Engineer: The target is a bacterial glutaredoxin, and our nanobody covers one of its strands along with the neighbouring loops and helices.

The target sequence is: MDSLILKNQITIFTTTYCPYCTFAKDFLTRNALPFVEIDVTGNTSFREDLVKKTGGRTTVPQIFIGETSIGGYDDLMALSKTNNFEKLLKNAGIMLKNPLD

The starting nanobody, numbered sequentially along its chain, is: QVQLQESGGGLVQAGGSLRLSCAASGRTSTLKVMGWFRQAPGKEREFVAAIFVDEPNSYDADSVKGRFAISRDNAKNTVYLQMNSLKPEDTAVYYCAATRILRISTNPRKYDYWGQGTQVTVSS

In silico complex, binder last:
């Protein structure tokens, strides 16, 4: 688990059919934010480890900016409206190339 | 159109090393990610490693982390997979894959272009 969550990237854990995963990835893509997608479909033990790593979150998507768990799609959208989003990206070595939205 | 051509496969003793190459040709300026998947007999294709074309980052599967290293030569539109400390379970056909999407995915269905594959056989 920890080797999959690197401090210098955005990581998103998804399943094969997941509309909110698609929404989150679309947001990242339209803002030119590179990310690593890890599909956890059918991997029950891996999903249990992810629940522990996120402090109890049981759904997908699960999004990390660097090593920081930020939650799912709704959490990403809420974070994106704050000054903390760019701060988290910068701490992970990720630069916004254009203003969001 | 993008074409991917792998090379460098072969037979190697366990503990040995091998270097795979994947050269991209055609409309390569659209590519955002290049990487490697592998498929052993009777198994599904599995992610090995990938690298962003224009970003410094790469990503390795846990099963190869510390043993394999992906790298890129932008001038040649080529990616390399350096494979060290090879094990019999690394035996597979290795496929180069690429996508126009700015995202490394472990799901092979998320890649637009594929090579024909190169065989790697690790003997015990």
């Amino acid at each position: 688990m920890d080797s999959l969550i690197l401090k210098n990237q955005i990581t998103i854990f998804t399943t094969t059919y997941c509309p909110y995963c698609t929404f989150a990835k679309d947001f990242l893509t339209r803002n030119a934010l590179p990310f690593v997608e890890i599909d956890v479909t059918g991997n029950t033990s891996f999903r249990e480890d992810l629940v522990k790593k996120t402090g109890g979150r049981t759904t997908v998507p699960q999004i990390f900016i660097g090593e920081t768990s930020i939650g799912g799609y709704d959490d990403l959208m809420a974070l994106s409206k704050t000054n903390n989003f760019e701060k988290l990206l910068k701490n992970a070595g990720i630069m916004l190339k254009n203003p969001l939205d | 159109q993008v074409q991917l051509q792998e090379s460098g496969g072969g037979l190697v003793q366990a503990g040995g090393s091998l270097r795979l190459s994947c050269a991209a040709s055609g409309r390569t300026s659209t590519l955002k990610v290049m990487g490697w998947f592998r498929q052993a007999p009777g198994k599904e294709r599995e992610f090995v490693a990938a690298i962003f074309v224009d970003e410094p980052n790469s990503y390795d599967a846990d099963s190869v982390k510390g043993r394999f290293a992906i790298s890129r030569d932008n001038a040649k539109n080529t990616v390399y997979l350096q494979m060290n400390s090879l094990k019999p379970e690394d035996t597979a056909v290795y496929y180069c894959a690429a996508t126009r999407i700015l995202r490394i995915s472990t799901n092979p269905r998320k890649y637009d272009y594929w090579g024909q594959g190169t065989q790697v056989t690790v003997s015990s």

How do they meet?

Analyst: The binder's CDR3 pairs backbone to backbone with the target strand at F35 and E37. CDR2 covers target P34 and a hydrophobic patch of L4, V36 and I38, while the framework reaches target S3. All the structures and binding outcomes we discuss are computed, not measured.

Engineer: True or false: S58→T with Y59→F weakens binding.

Analyst: False, predicted binding is far stronger, and this candidate becomes the running best. In CDR2, position 58 only grazes the target either way. F59 covers target L4, V36 and I38 as tyrosine does, and losing the hydroxyl plausibly suits that greasy patch. Binder K65 also gains a hydrogen bond to the backbone of target S3.

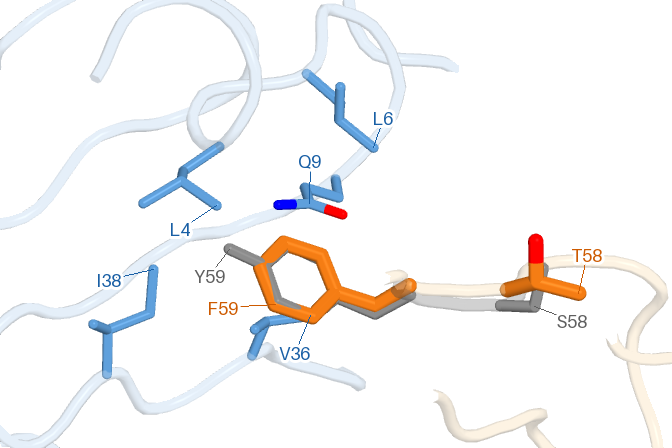
Y59→F and S58→T, with old side chains gray, new ones orange, and target L4, L6, Q9, V36 and I38 blue. Only one of the repeated predictions is pictured each time, with dashes for its possible hydrogen bonds; some don't hold up in repeat predictions, and the text doesn't count them.

Engineer: Would F59→Y alone bind any differently from the running best?

Analyst: Yes, far more weakly in the prediction. Tyrosine meets target L4, L6 and V36 but loses I38. Since binder T58 stays, this isolates the value of phenylalanine.

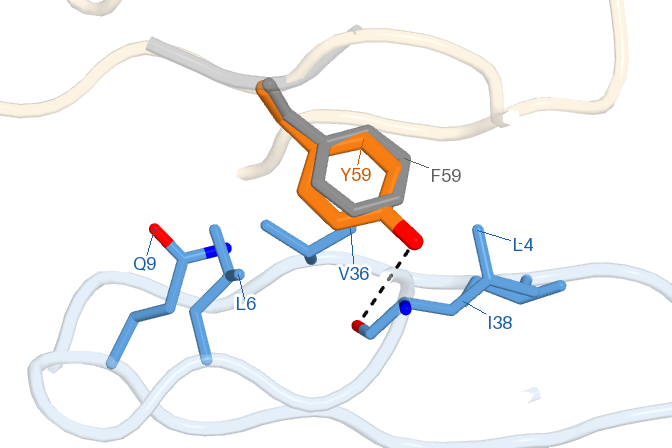
F59→Y beside target L4, L6, V36 and I38.

Engineer: Briefly, what should F52→Y, F59→N and S105→N do?

Analyst: They are expected to diminish binding greatly. The original residues contact target P34, the hydrophobic patch and E37, respectively. The candidate has no reliable placement, so its contacts cannot explain the loss.

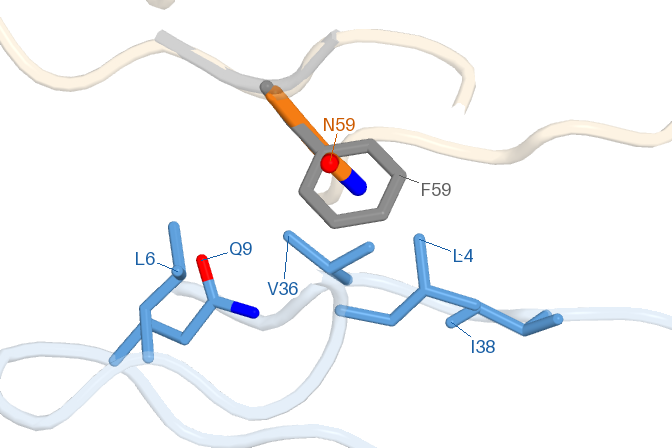
F59→N laid onto the earlier pose, near target L4, V36 and I38.

Engineer: True or false: F52→Y, E55→D and N107→K make a weaker binder.

Analyst: True, much weaker as modelled. In the running best, F52 rests on target P34, E55 skims it, and N107 hydrogen-bonds to target D39. The new arrangement is uncertain, and no single edit can be blamed.

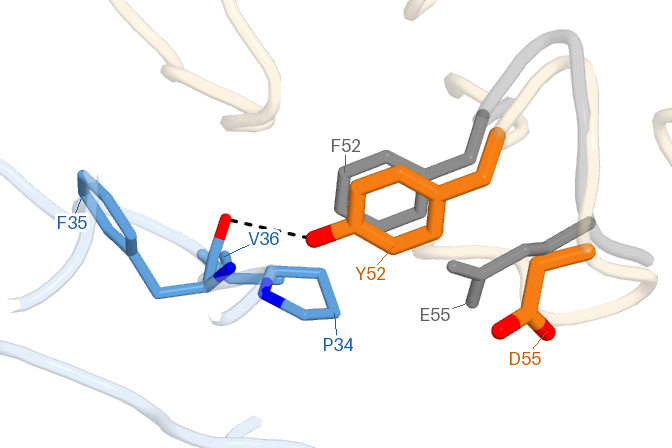
F52→Y and E55→D with target P34, F35 and V36.

Engineer: Would F52→Y by itself change binding?

Analyst: Yes, predicted binding falls sharply. The ring stays against target P34 and adds a hydrogen bond to the backbone of target F35, so the contacts don't explain it. Perhaps burying the hydroxyl costs more than that bond repays.

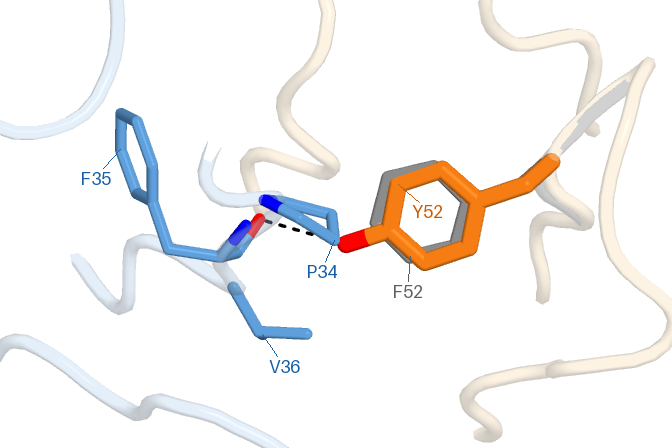
F52→Y beside target P34, F35 and V36.

Engineer: What is the expected effect of K110→Q, in CDR3?

Analyst: It is expected to enhance binding, and joins the running best. Lysine forms a salt bridge with target E37 but sits near the positive target K25. Neutral glutamine only brushes E37, which suggests that relieving the repulsion outweighs losing the bridge.

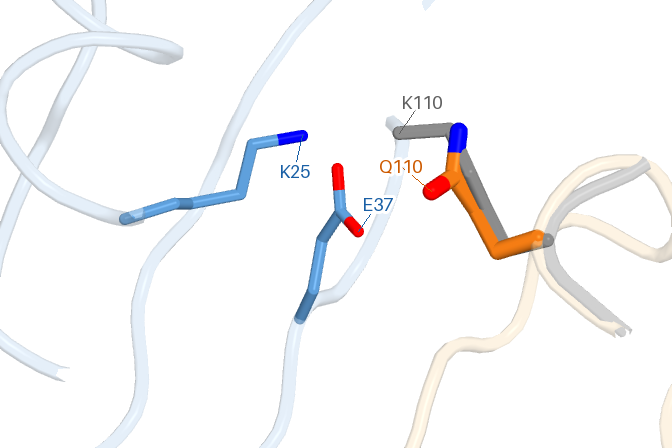
K110→Q with target K25 and E37.

Engineer: True or false: L102→W with S105→K weakens binding.

Analyst: True, by a large predicted margin. These CDR3 positions originally lie against target A32 and P34, and E37, respectively. Bulkier side chains may crowd the strand pairing, but there is no dependable pose to check.

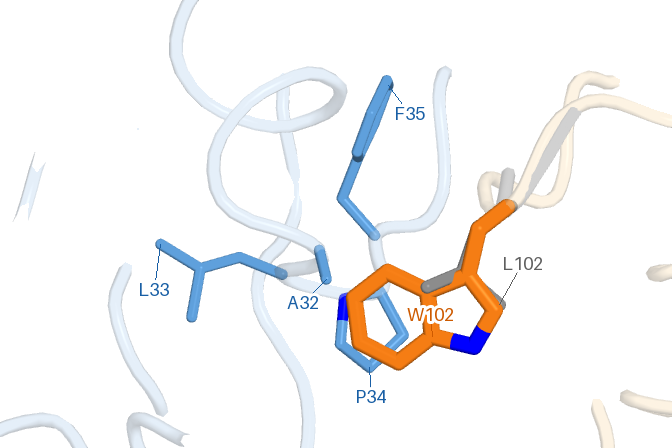
L102→W laid onto the earlier pose, near target A32, L33, P34 and F35.

Engineer: Would E55→L with F59→Y bind any differently?

Analyst: Yes, far more weakly as computed. L55 settles onto target P34, which glutamate only skims, and Y59 keeps the hydrophobic patch. Tyrosine is the likelier cause, given its result alone.

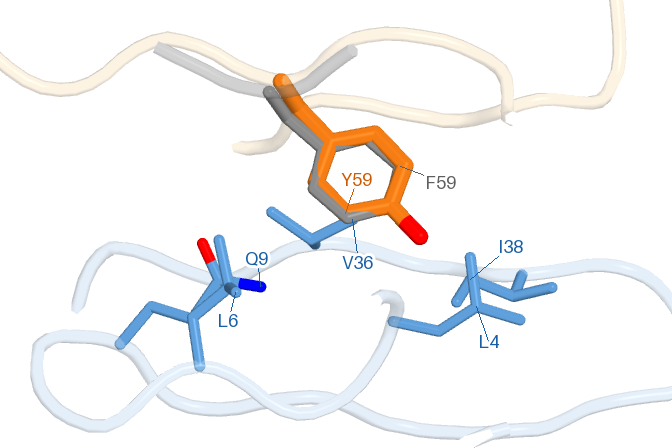
F59→Y against target L4, V36 and I38.

Engineer: In short, what should F59→Y with R103→K do?

Analyst: The pair is expected to reduce binding greatly. Y59 still covers the patch. In CDR3, arginine lies along target F35 and E37; lysine keeps F35 and forms a salt bridge with E37, but approaches target K25. That repulsion may add to the tyrosine's cost.

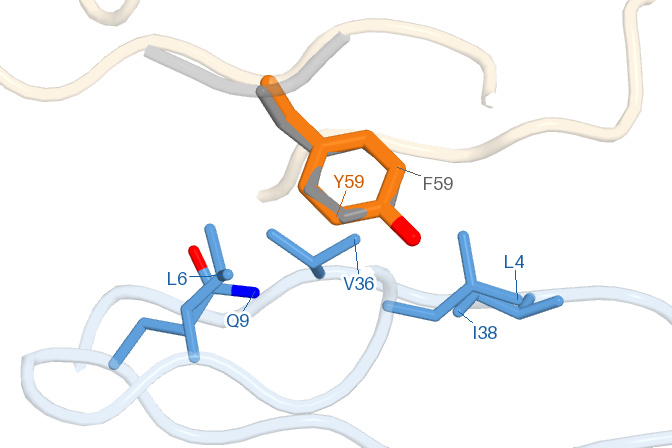
F59→Y among target L4, L6, V36 and I38.

Engineer: True or false: E55→W makes a weaker binder.

Analyst: True, the prediction is far weaker. Tryptophan replaces a glancing touch on target P34 with fuller contact against target P34 and I94. The added contact leaves the loss unexplained.

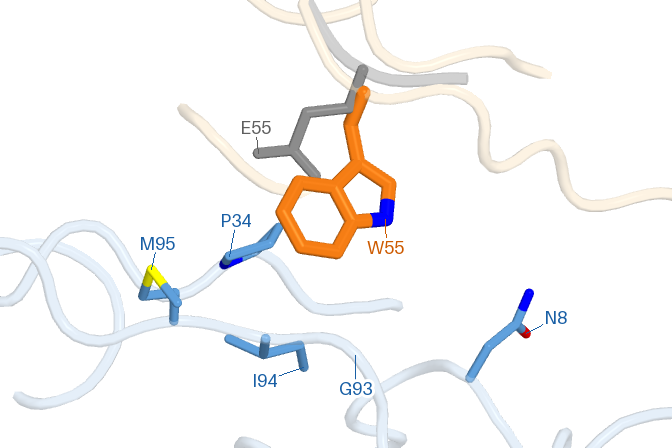
E55→W with target N8, P34, G93, I94 and M95.

Engineer: Would T106→H, in CDR3, alter binding?

Analyst: Yes, modelled binding drops steeply. Threonine pairs with the backbone of target E37, leans on I38 and hydrogen-bonds to the backbone of D39. Histidine hardly reaches that strand, and binder S105 loses its hold on target E37 too. The ring probably doesn't fit.

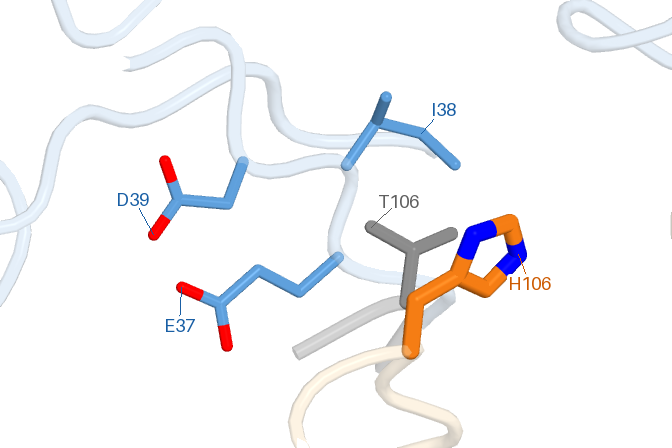
T106→H beside target E37, I38 and D39.

Engineer: What is expected from E55→R, F59→Y and I101→T?

Analyst: Much weaker predicted binding. R55 gains firmer contact with target P34 and a hydrogen bond to the backbone of target G93. Y59 retains the patch, and position 101 still just grazes target T29. Tyrosine is again a suspect, though not isolated here.

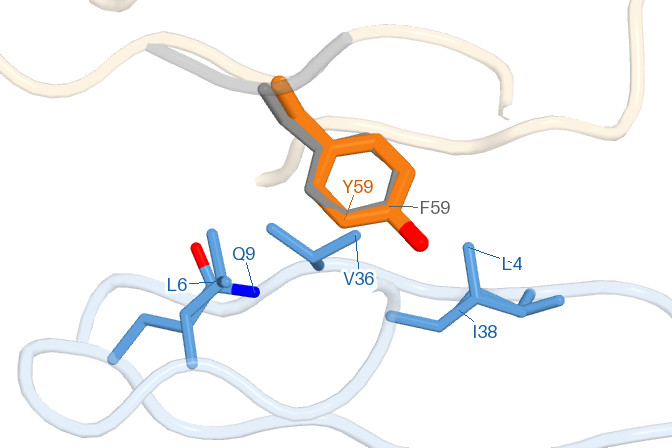
F59→Y near target L4, V36 and I38.

Engineer: True or false: T106→S weakens binding.

Analyst: True, and greatly, as computed. The pose shifts, and serine bonds to the backbone of target T41 in place of the contacts with E37, I38 and D39. Binder N107 also loses its bond to target D39. Threonine's methyl group may help hold the loop in register.

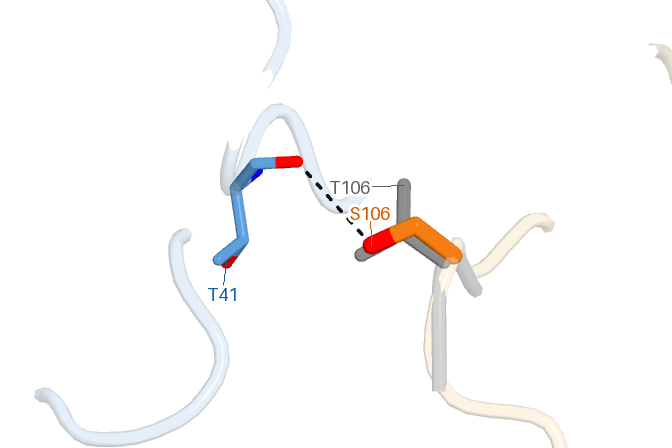
T106→S near target T41, with the old binder laid onto the new pose.

Engineer: Would T58→I with S105→L bind any differently?

Analyst: Yes, far more weakly by prediction, with no trustworthy pose. T58 only brushes target L6, whereas S105 hydrogen-bonds to target E37. A leucine side chain cannot make that bond, which may matter, but the edits aren't separated.

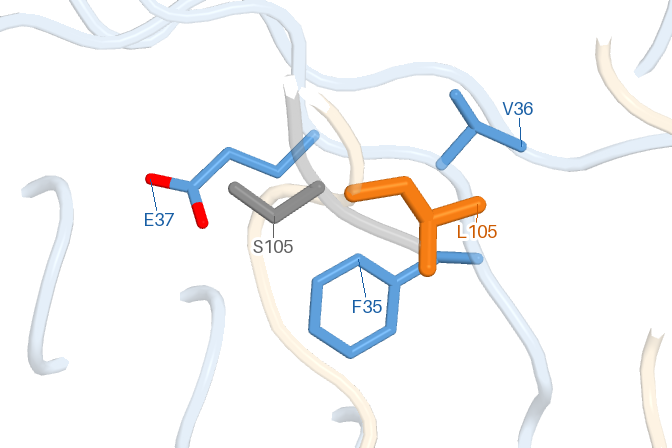
S105→L laid onto the earlier pose, beside target F35, V36 and E37.

Engineer: Briefly, what should F52→L do?

Analyst: It is expected to diminish binding severely. The binder takes a different pose, with leucine off target P34 and scarcely reaching V36. Aromatic rings stack well on proline, so phenylalanine may anchor CDR2.

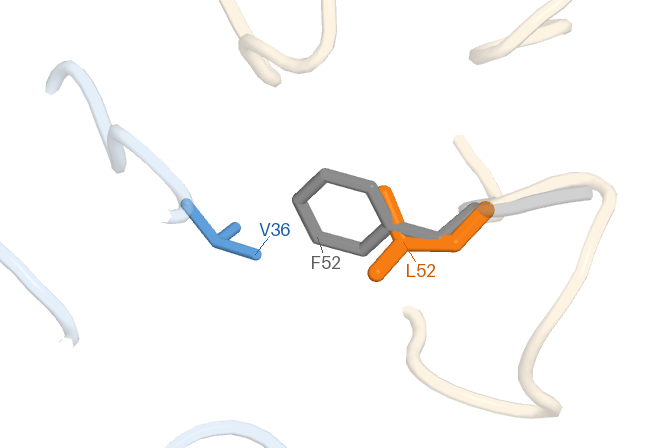
F52→L near target V36, with the old binder laid onto the new pose.

Engineer: True or false: E55→R, T99→G and R103→L make a weaker binder.

Analyst: False, predicted binding is stronger, and all three enter the running best. R55 rests on target P34, while position 99 has no steady contact before or after. L103 keeps arginine's contacts with target F35 and E37, without the charge. Binder I101 gains contact with target T29, and binder L102 a backbone bond with target F35, though binder I104 and N107 let go of target V36 and D39. CDR3 may seat better, but no edit earns the credit alone.

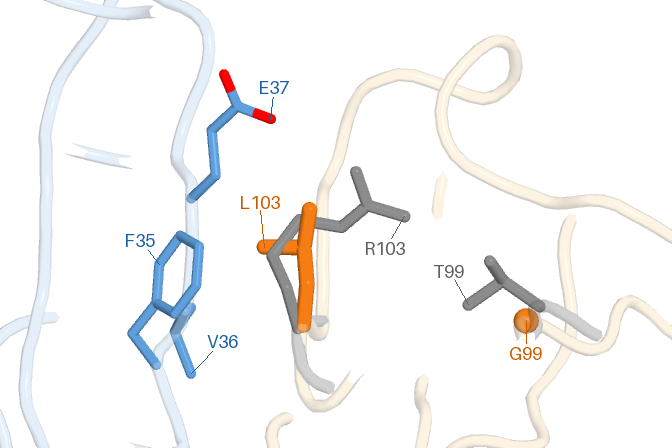
R103→L and T99→G with target F35, V36 and E37.

Engineer: Would F59→Y make a difference on this background?

Analyst: Yes, modelled binding is weaker. Tyrosine keeps target L4, V36 and I38 and adds Q9, so the cost presumably lies in placing a hydroxyl at a hydrophobic surface.

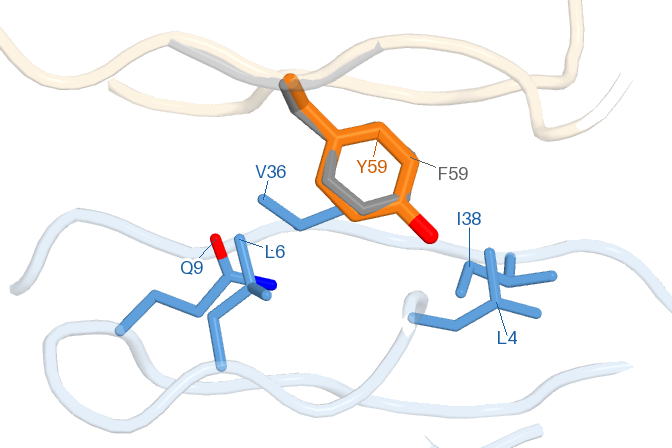
F59→Y beside target L4, Q9, V36 and I38.

Engineer: What is the expected effect of F52→L, F59→K and L103→P?

Analyst: A large predicted loss of binding, with no reliable placement. The edits remove the ring on target P34, bring charge to the hydrophobic patch, and put proline where leucine meets target F35 and E37, possibly distorting the strand pairing. Any could contribute.

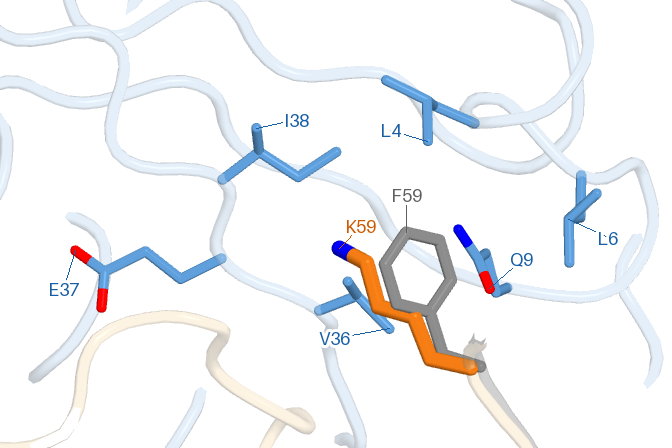
F59→K laid onto the earlier pose, near target L4, V36 and I38.

Engineer: Which design is best overall?

Analyst: The one carrying E55→R, S58→T, Y59→F, T99→G, R103→L and K110→Q, which is predicted to bind far better than the start and has a confidently modelled interface.

Its sequence is: QVQLQESGGGLVQAGGSLRLSCAASGRTSTLKVMGWFRQAPGKEREFVAAIFVDRPNTFDADSVKGRFAISRDNAKNTVYLQMNSLKPEDTAVYYCAAGRILLISTNPRQYDYWGQGTQVTVSS

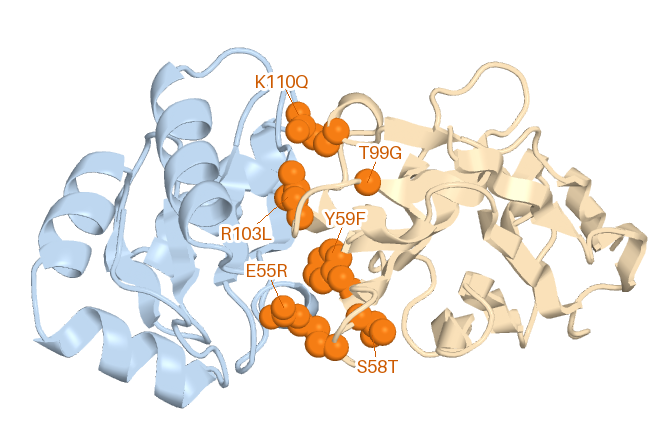
The whole final complex, with the target pale blue, the binder pale orange and side chains that differ from the start as orange spheres.

Engineer: What does this target want from a binder?

Analyst: The predictions favor two phenylalanines in CDR2: F52 on target P34, and F59 on target L4, V36 and I38. In CDR3 they favor backbone pairing from L102, I104 and T106 to target F35 and E37, with threonine preferred at 106 over both serine and histidine. Small, polar S105 seems suited to target E37, although it is only ever replaced alongside other edits. Near target K25, neutral side chains look preferable: glutamine at binder 110 and, less certainly, leucine at 103.

They argue against tyrosine at binder 52 or 59, leucine at 52, tryptophan at 55, and positive charge close to target K25. An extra hydrogen bond or a larger contact does not by itself mean stronger predicted binding.